Side-chain replacements in a minibinder against the BRCT domain of mouse DNA polymerase lambda

Target sequence: EARGWLSSLRAHIMPAGIGRARAELFEKQIIHHGGQVCSAQAPGVTHIVVDEDMDYERALRLLRLPQLPPGAQLVKSTWLSLCLQEGRLTDTEGFSL

Starting binder sequence: SRLRRLLDELVAAANDRPRFERVQDRLAEAVLEAADAAERGEKVPGEPPASDPAYRRLRHKAMLMLVLGPSNYEAMKRAAREIAAQ

Computed backbone of the complex, before any changes:
């Protein structure tokens, strides 16, 4: 069992567009593979996962943030799906907002 | 089981994307309910016990299908058909 390969991931899943139930399924998968789920404002957040159709300015408005926290990226949920499919933390190129 | 019925309905909706997406949302809710109950050592009323091997396998496969990405509609259709055939 390939546990722990998300250990460097501290993620916030924004449910807008994804759906609340699916967002929680993503969260369970992150925890199962050694990652952490947190608020977008949590110290050390690495990724904020958003709907495929989300845009940068809308995401910040919904989060009530003037800018992304230091060290955090906005990434599409399809990036996380690809990671889960491949069993490893993949490059975010092409999935970043 | 409800998971089996929703998967069959998802397969039946394969040529109707709006219906497919609505059934997918319902399946996600049912999988989440079943997973939460299993974590608490409980069963969902009217469903097999969380520990039932066939039910556990179905729940896991449905969960994996749902997290592979809804933007890949064709992959979701293939996955639903494969799970339903088991």
């Amino acid at each position: 069992e390939a546990r722990g390969w998300l250990s460097s991931l501290r993620a916030h899943i924004m449910p807008a567009g994804i759906g609340r139930a699916r967002a929680e399924l993503f969260e369970k998968q992150i925890i199962h593979h050694g990652g952490q789920v947190c608020s977008a404002q949590a110290p050390g957040v690495t990724h904020i996962v958003v709907d495929e159709d989300m845009d940068y300015e809308r995401a910040l408005r919904l989060l009530r943030l003037p800018q992304l926290p230091p060290g955090a990226q906005l990434v599409k949920s399809t990036w996380l799906s690809l990671c889960l499919q491949e069993g490893r933390l993949t490059d975010t190129e092409g999935f970043s907002l | 089981s409800r998971l089996r019925r929703l998967l069959d309905e998802l397969v039946a909706a394969a040529n109707d994307r709006p219906r497919f997406e609505r059934v997918q949302d319902r399946l996600a809710e049912a999988v989440l309910e079943a997973a939460d109950a299993a974590e608490r050592g409980e069963k969902v009323p009217g469903e097999p016990p969380a520990s039932d091997p066939a039910y556990r396998r179905l729940r896991h496969k449905a969960m994996l299908m749902l997290v592979l990405g809804p933007s890949n509609y064709e992959a979701m259709k293939r996955a639903a058909r494969e799970i339903a055939a088991q």

The site was a helical surface formed by target residues Ala21 to Gln29 and Thr78 to Gln85, with nonpolar Leu25, Phe26 and Leu84 alongside charged Arg22, Glu24 and Lys28. The 86-residue binder met it with helices 2 and 3. All structures and effects described here came from computational prediction, and none was measured.

1. V67E, in helix 3, was a large predicted loss for binding. Binder Val67 had rested against target Leu25, Phe26 and Leu84, with a backbone hydrogen bond to Ser81. With glutamate, no reliable complex emerged, probably because burying a charge among those nonpolar groups is costly. The starting design remained the current lead.

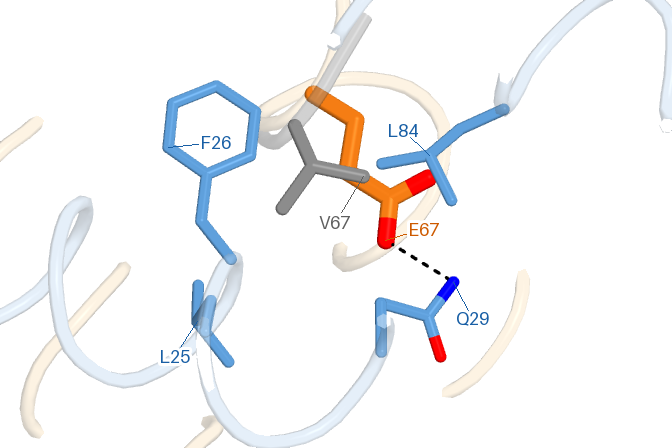
V67E near target Leu25, Phe26, Gln29 and Leu84, with the old side chain gray, the new one orange and target residues blue. Throughout, dashed lines are the polar contacts of just the one model drawn; the text follows the consensus of the predictions, so the two can differ.

2. For V31Y, in helix 2, predicted binding was steady. The valine had touched target Leu25, whereas the tyrosine only grazed Gln29. Binder Ser71 gained a hydrogen bond to target Glu52 and binder Val67 gained contact with Ser81, but binder Glu39 lost its salt bridge to Lys28. These shifts may have cancelled out, and the replacement was not kept.

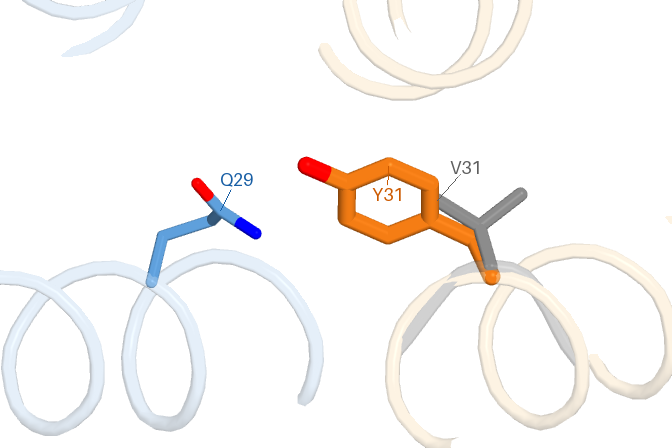
V31Y near target Gln29, with the old binder laid onto the new pose.

3. When P70G was introduced, modelled binding improved greatly. This loop proline had made no lasting target contact, and glycine merely brushed target Arg22, so the contacts did not explain the gain. Glycine may have allowed a backbone shape that proline's ring forbids. This variant became the current lead.

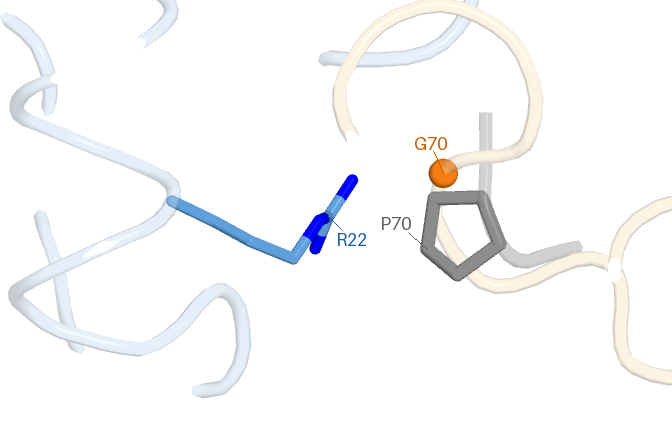
P70G beside target Arg22.

4. D36K, in helix 2, yielded a binder expected to grip the target more firmly. Aspartate had formed a salt bridge with target Lys28, and lysine paired with target Glu24 instead. Since binder Glu39 already engaged Lys28, giving each target charge its own partner plausibly helped. The replacement was carried forward.

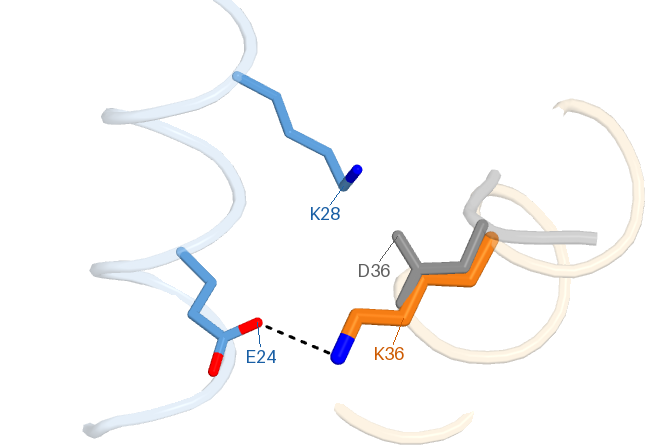
D36K with target Glu24 and Lys28.

5. With V67A, predicted affinity fell far below that of the current lead. Valine's packing against target Leu25, Phe26 and Leu84 gave way to an uncertain binding arrangement. Alanine is nonpolar too, but was presumably too small to cover this patch, and valine stayed.

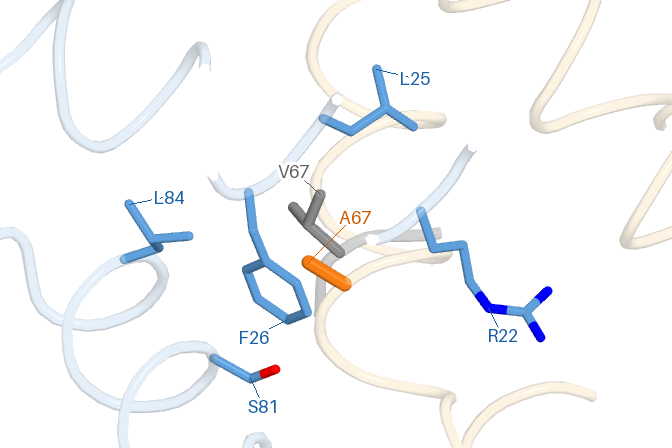
V67A among target Arg22, Leu25, Phe26, Ser81 and Leu84.

6. E39I, in helix 2, was a heavy loss for computed binding. Glutamate had made a salt bridge to target Lys28, while isoleucine found no consistent partner. After D36K, this had been the only such bridge to Lys28, which may explain the size of the drop. Glu39 was retained.

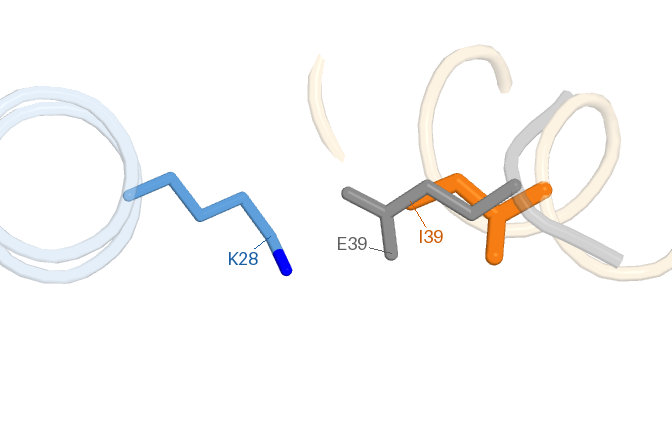
E39I beside target Lys28.

7. For V67L, predicted binding was higher. Leucine kept the contacts with target Leu25, Phe26 and Ser81 and added a backbone hydrogen bond to Arg22, though it no longer touched Leu84. Binder Leu66 and Leu68 lost their packing against target Leu25 and Leu84, respectively. The patch apparently accommodated a slightly larger aliphatic group, and Leu67 entered the current lead.

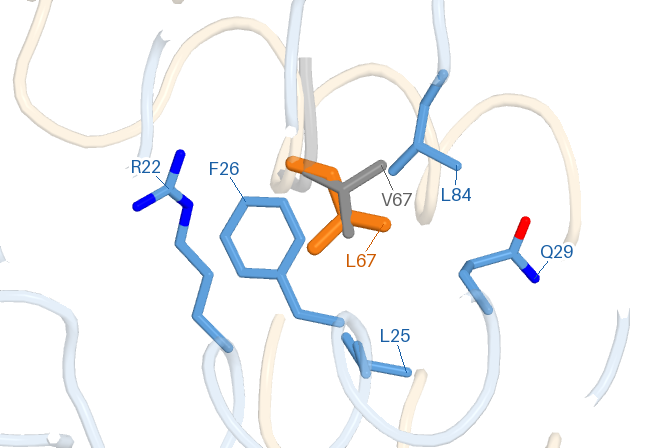
V67L among target Arg22, Leu25, Phe26, Gln29 and Leu84.

8. When E39R, M63G and L66D went in together, predicted binding declined sharply. Binder Glu39 had paired with target Lys28, while in helix 3 Met63 had lain against target Leu25 and Gln29 and the Leu66 backbone had bonded to Arg22. The variant could not be placed reliably and was dropped. Charge repulsion, lost packing or a destabilized helix could each have contributed.

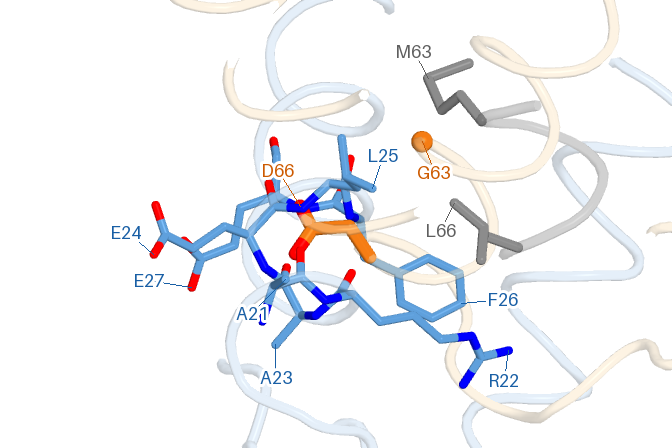
M63G and L66D laid onto the earlier design's pose, with target Ala21 through Glu27.

9. E39D yielded a binder predicted to hold on about as firmly as the current lead. Aspartate preserved the salt bridge to target Lys28, although packing against that lysine shifted from binder positions 36 and 39 to Ala35. Set beside E39I, this suggested that charge mattered more than length. Glutamate stayed.

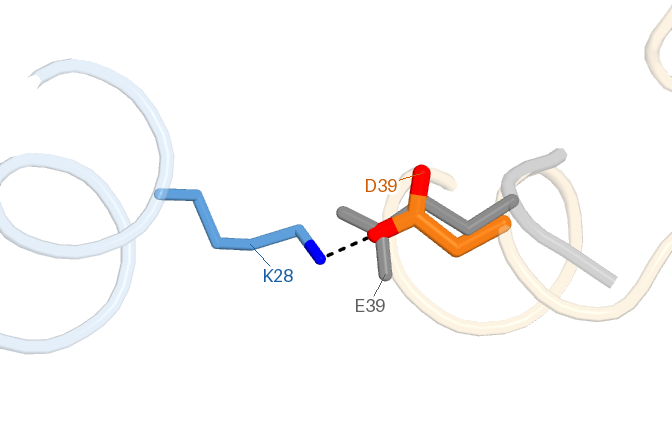
E39D beside target Lys28.

10. With A28Y, in helix 2, modelled affinity was greatly diminished. Alanine had lightly touched target Ala21 and Leu25. Tyrosine pressed against Arg22 and Leu25 and hydrogen-bonded to Arg22, but binder Leu66 lost its own bond to that arginine and Glu39 lost packing against target Lys28. The ring probably disturbed a better arrangement, and it was not kept.

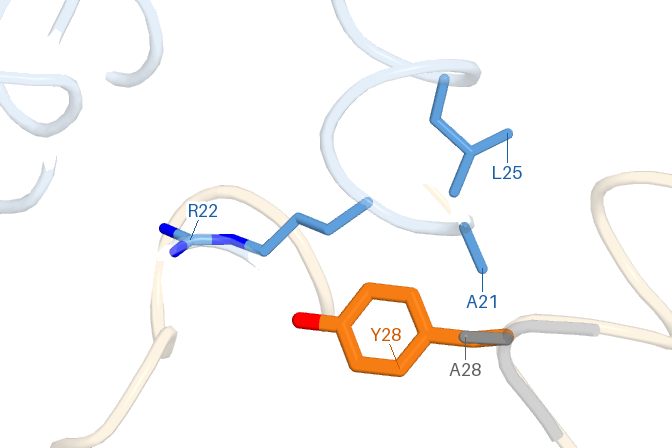
A28Y with target Ala21, Arg22 and Leu25.

11. L32Y, also in helix 2, was a large loss for predicted binding. Leucine had nestled among target Ala21, Glu24, Leu25 and Lys28. Tyrosine kept the last three contacts, but binder Lys36 lost its salt bridge to Glu24, and both Lys36 and Glu39 stopped packing against Lys28. The extra bulk seemingly displaced its neighbours, so leucine stayed.

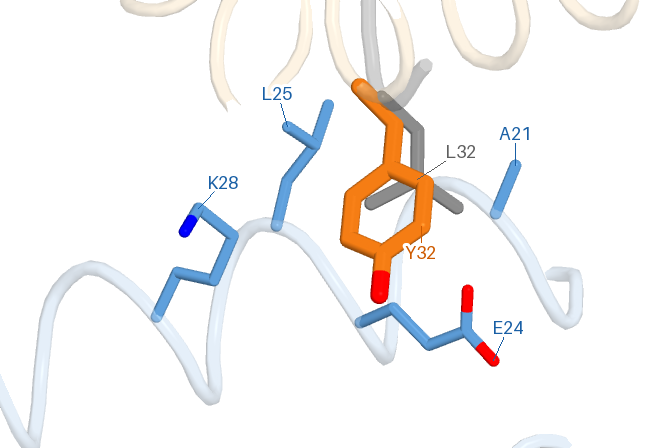
L32Y among target Ala21, Glu24, Leu25 and Lys28.

12. For L32W, computed binding was much lower. Where leucine had fitted among those same target residues, tryptophan gave no dependable complex. Together with the previous round, this pointed to a space too tight for large aromatic rings. The current lead was unchanged.

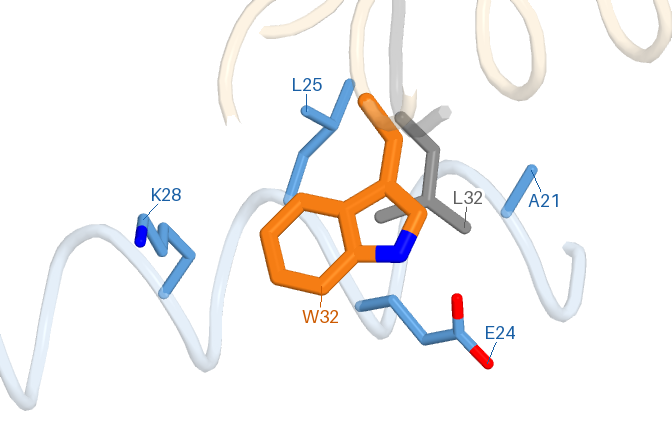
L32W among target Ala21, Glu24, Leu25 and Lys28.

13. When L67V, L68Q and G69H were introduced into helix 3, predicted binding improved. The restored valine lost leucine's bond to target Arg22 but touched Leu25, Phe26, Gln29 and Leu84. Binder Leu68 had lain against target Ser81 and Gln85, whereas glutamine contacted Leu84 and Gln85, with a backbone hydrogen bond to the latter. Binder Gly69 had skimmed Arg22, and histidine leaned on Gln85. Elsewhere, binder Leu66 gained packing while Lys36 and Glu39 lost some. Better coverage around target Gln85 may have helped, but no single replacement could be credited. All three were carried forward.

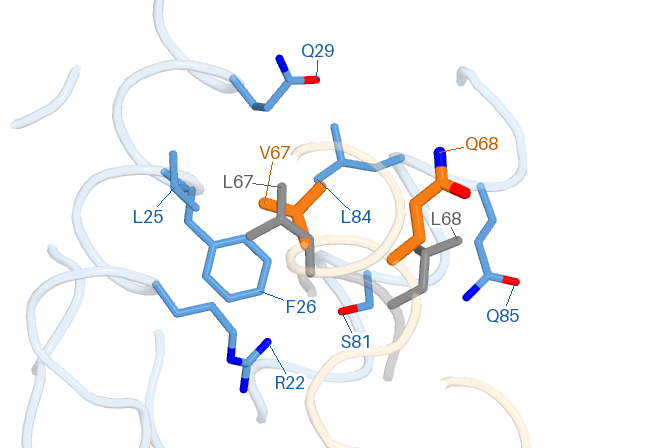
L67V and L68Q with target Arg22, Leu25, Phe26, Gln29, Ser81, Leu84 and Gln85.

14. V67S yielded a binder expected to grip far less firmly. Serine kept the backbone hydrogen bond to target Ser81 but none of valine's packing, and binder Glu29, Met63 and Leu66 each lost a contact as well. The backbone bond apparently could not stand in for nonpolar bulk, and valine remained.

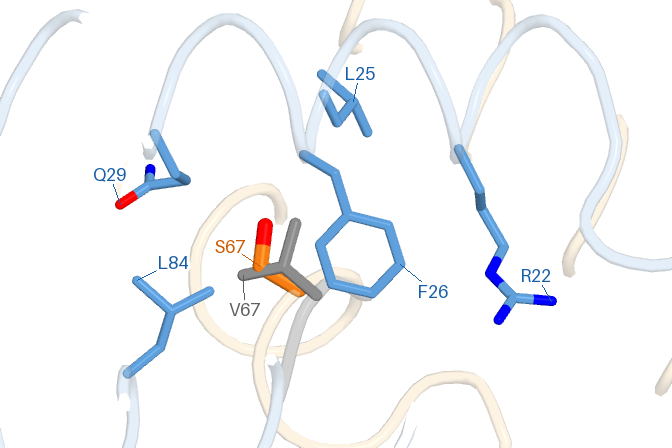
V67S among target Arg22, Leu25, Phe26, Gln29 and Leu84.

15. With L66Y, V67F and Q68S, predicted affinity dropped steeply. The original three residues had spanned the target from Arg22 and Leu25 to Leu84 and Gln85, and the variant had no trustworthy bound structure. Two adjacent rings may have crowded the interface, or serine may have given up useful packing. The effects were not separated, and none of these replacements was kept.

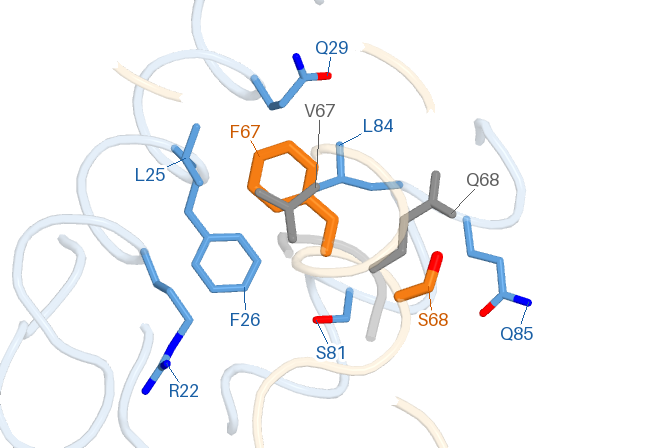
V67F and Q68S with target Arg22, Leu25, Phe26, Gln29, Ser81, Leu84 and Gln85.

16. A35W, K36D and Q68H were together binding-neutral in the prediction. In helix 2, Ala35 had lacked a stable contact, and tryptophan lay against target Lys28. Binder Asp36 exchanged lysine's bridge to target Glu24 for one to Lys28, while sitting near the like-charged Glu24. Binder His68 reproduced glutamine's contacts, but His69 left target Gln85. Gains and losses may have balanced, and the current lead stood.

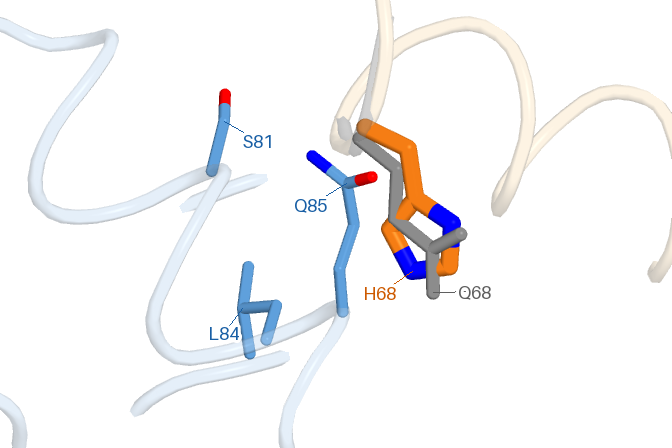
Q68H with target Ser81, Leu84 and Gln85.

The best design overall came from round 13. It differed from the start by D36K, L68Q, G69H and P70G, and was predicted to bind far better, with a confidently modelled interface.

Final binder sequence: SRLRRLLDELVAAANDRPRFERVQDRLAEAVLEAAKAAERGEKVPGEPPASDPAYRRLRHKAMLMLVQHGSNYEAMKRAAREIAAQ

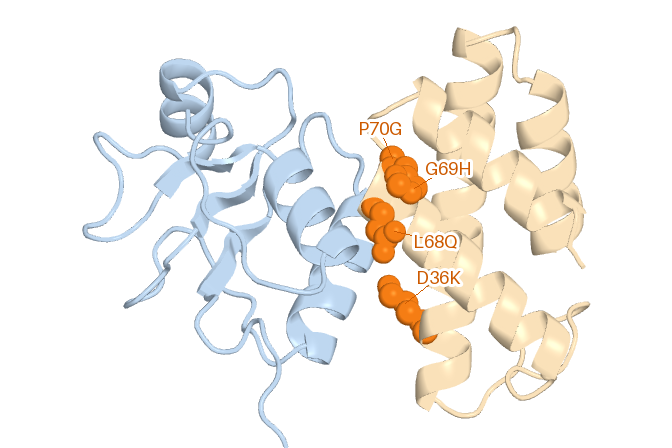
The final complex, with the target pale blue, the binder pale orange and side chains that differ from the start as orange spheres.

The predictions favored a medium-sized aliphatic residue, valine or leucine, at binder position 67 against target Leu25 and Phe26. Around it, binder Met63 and Leu66 supplied packing, and Gln68 and His69 covered target Gln85, although these positions were only changed in groups. Glycine was strongly preferred to proline at loop position 70. On binder helix 2, the favored pattern was a small residue at 28, leucine at 32, lysine at 36 facing target Glu24, and either acidic residue at 39 facing target Lys28. The choices predicted to cost most were a tiny, polar or charged side chain at 67, large aromatic rings at 28 or 32, and removal of the negative charge at 39.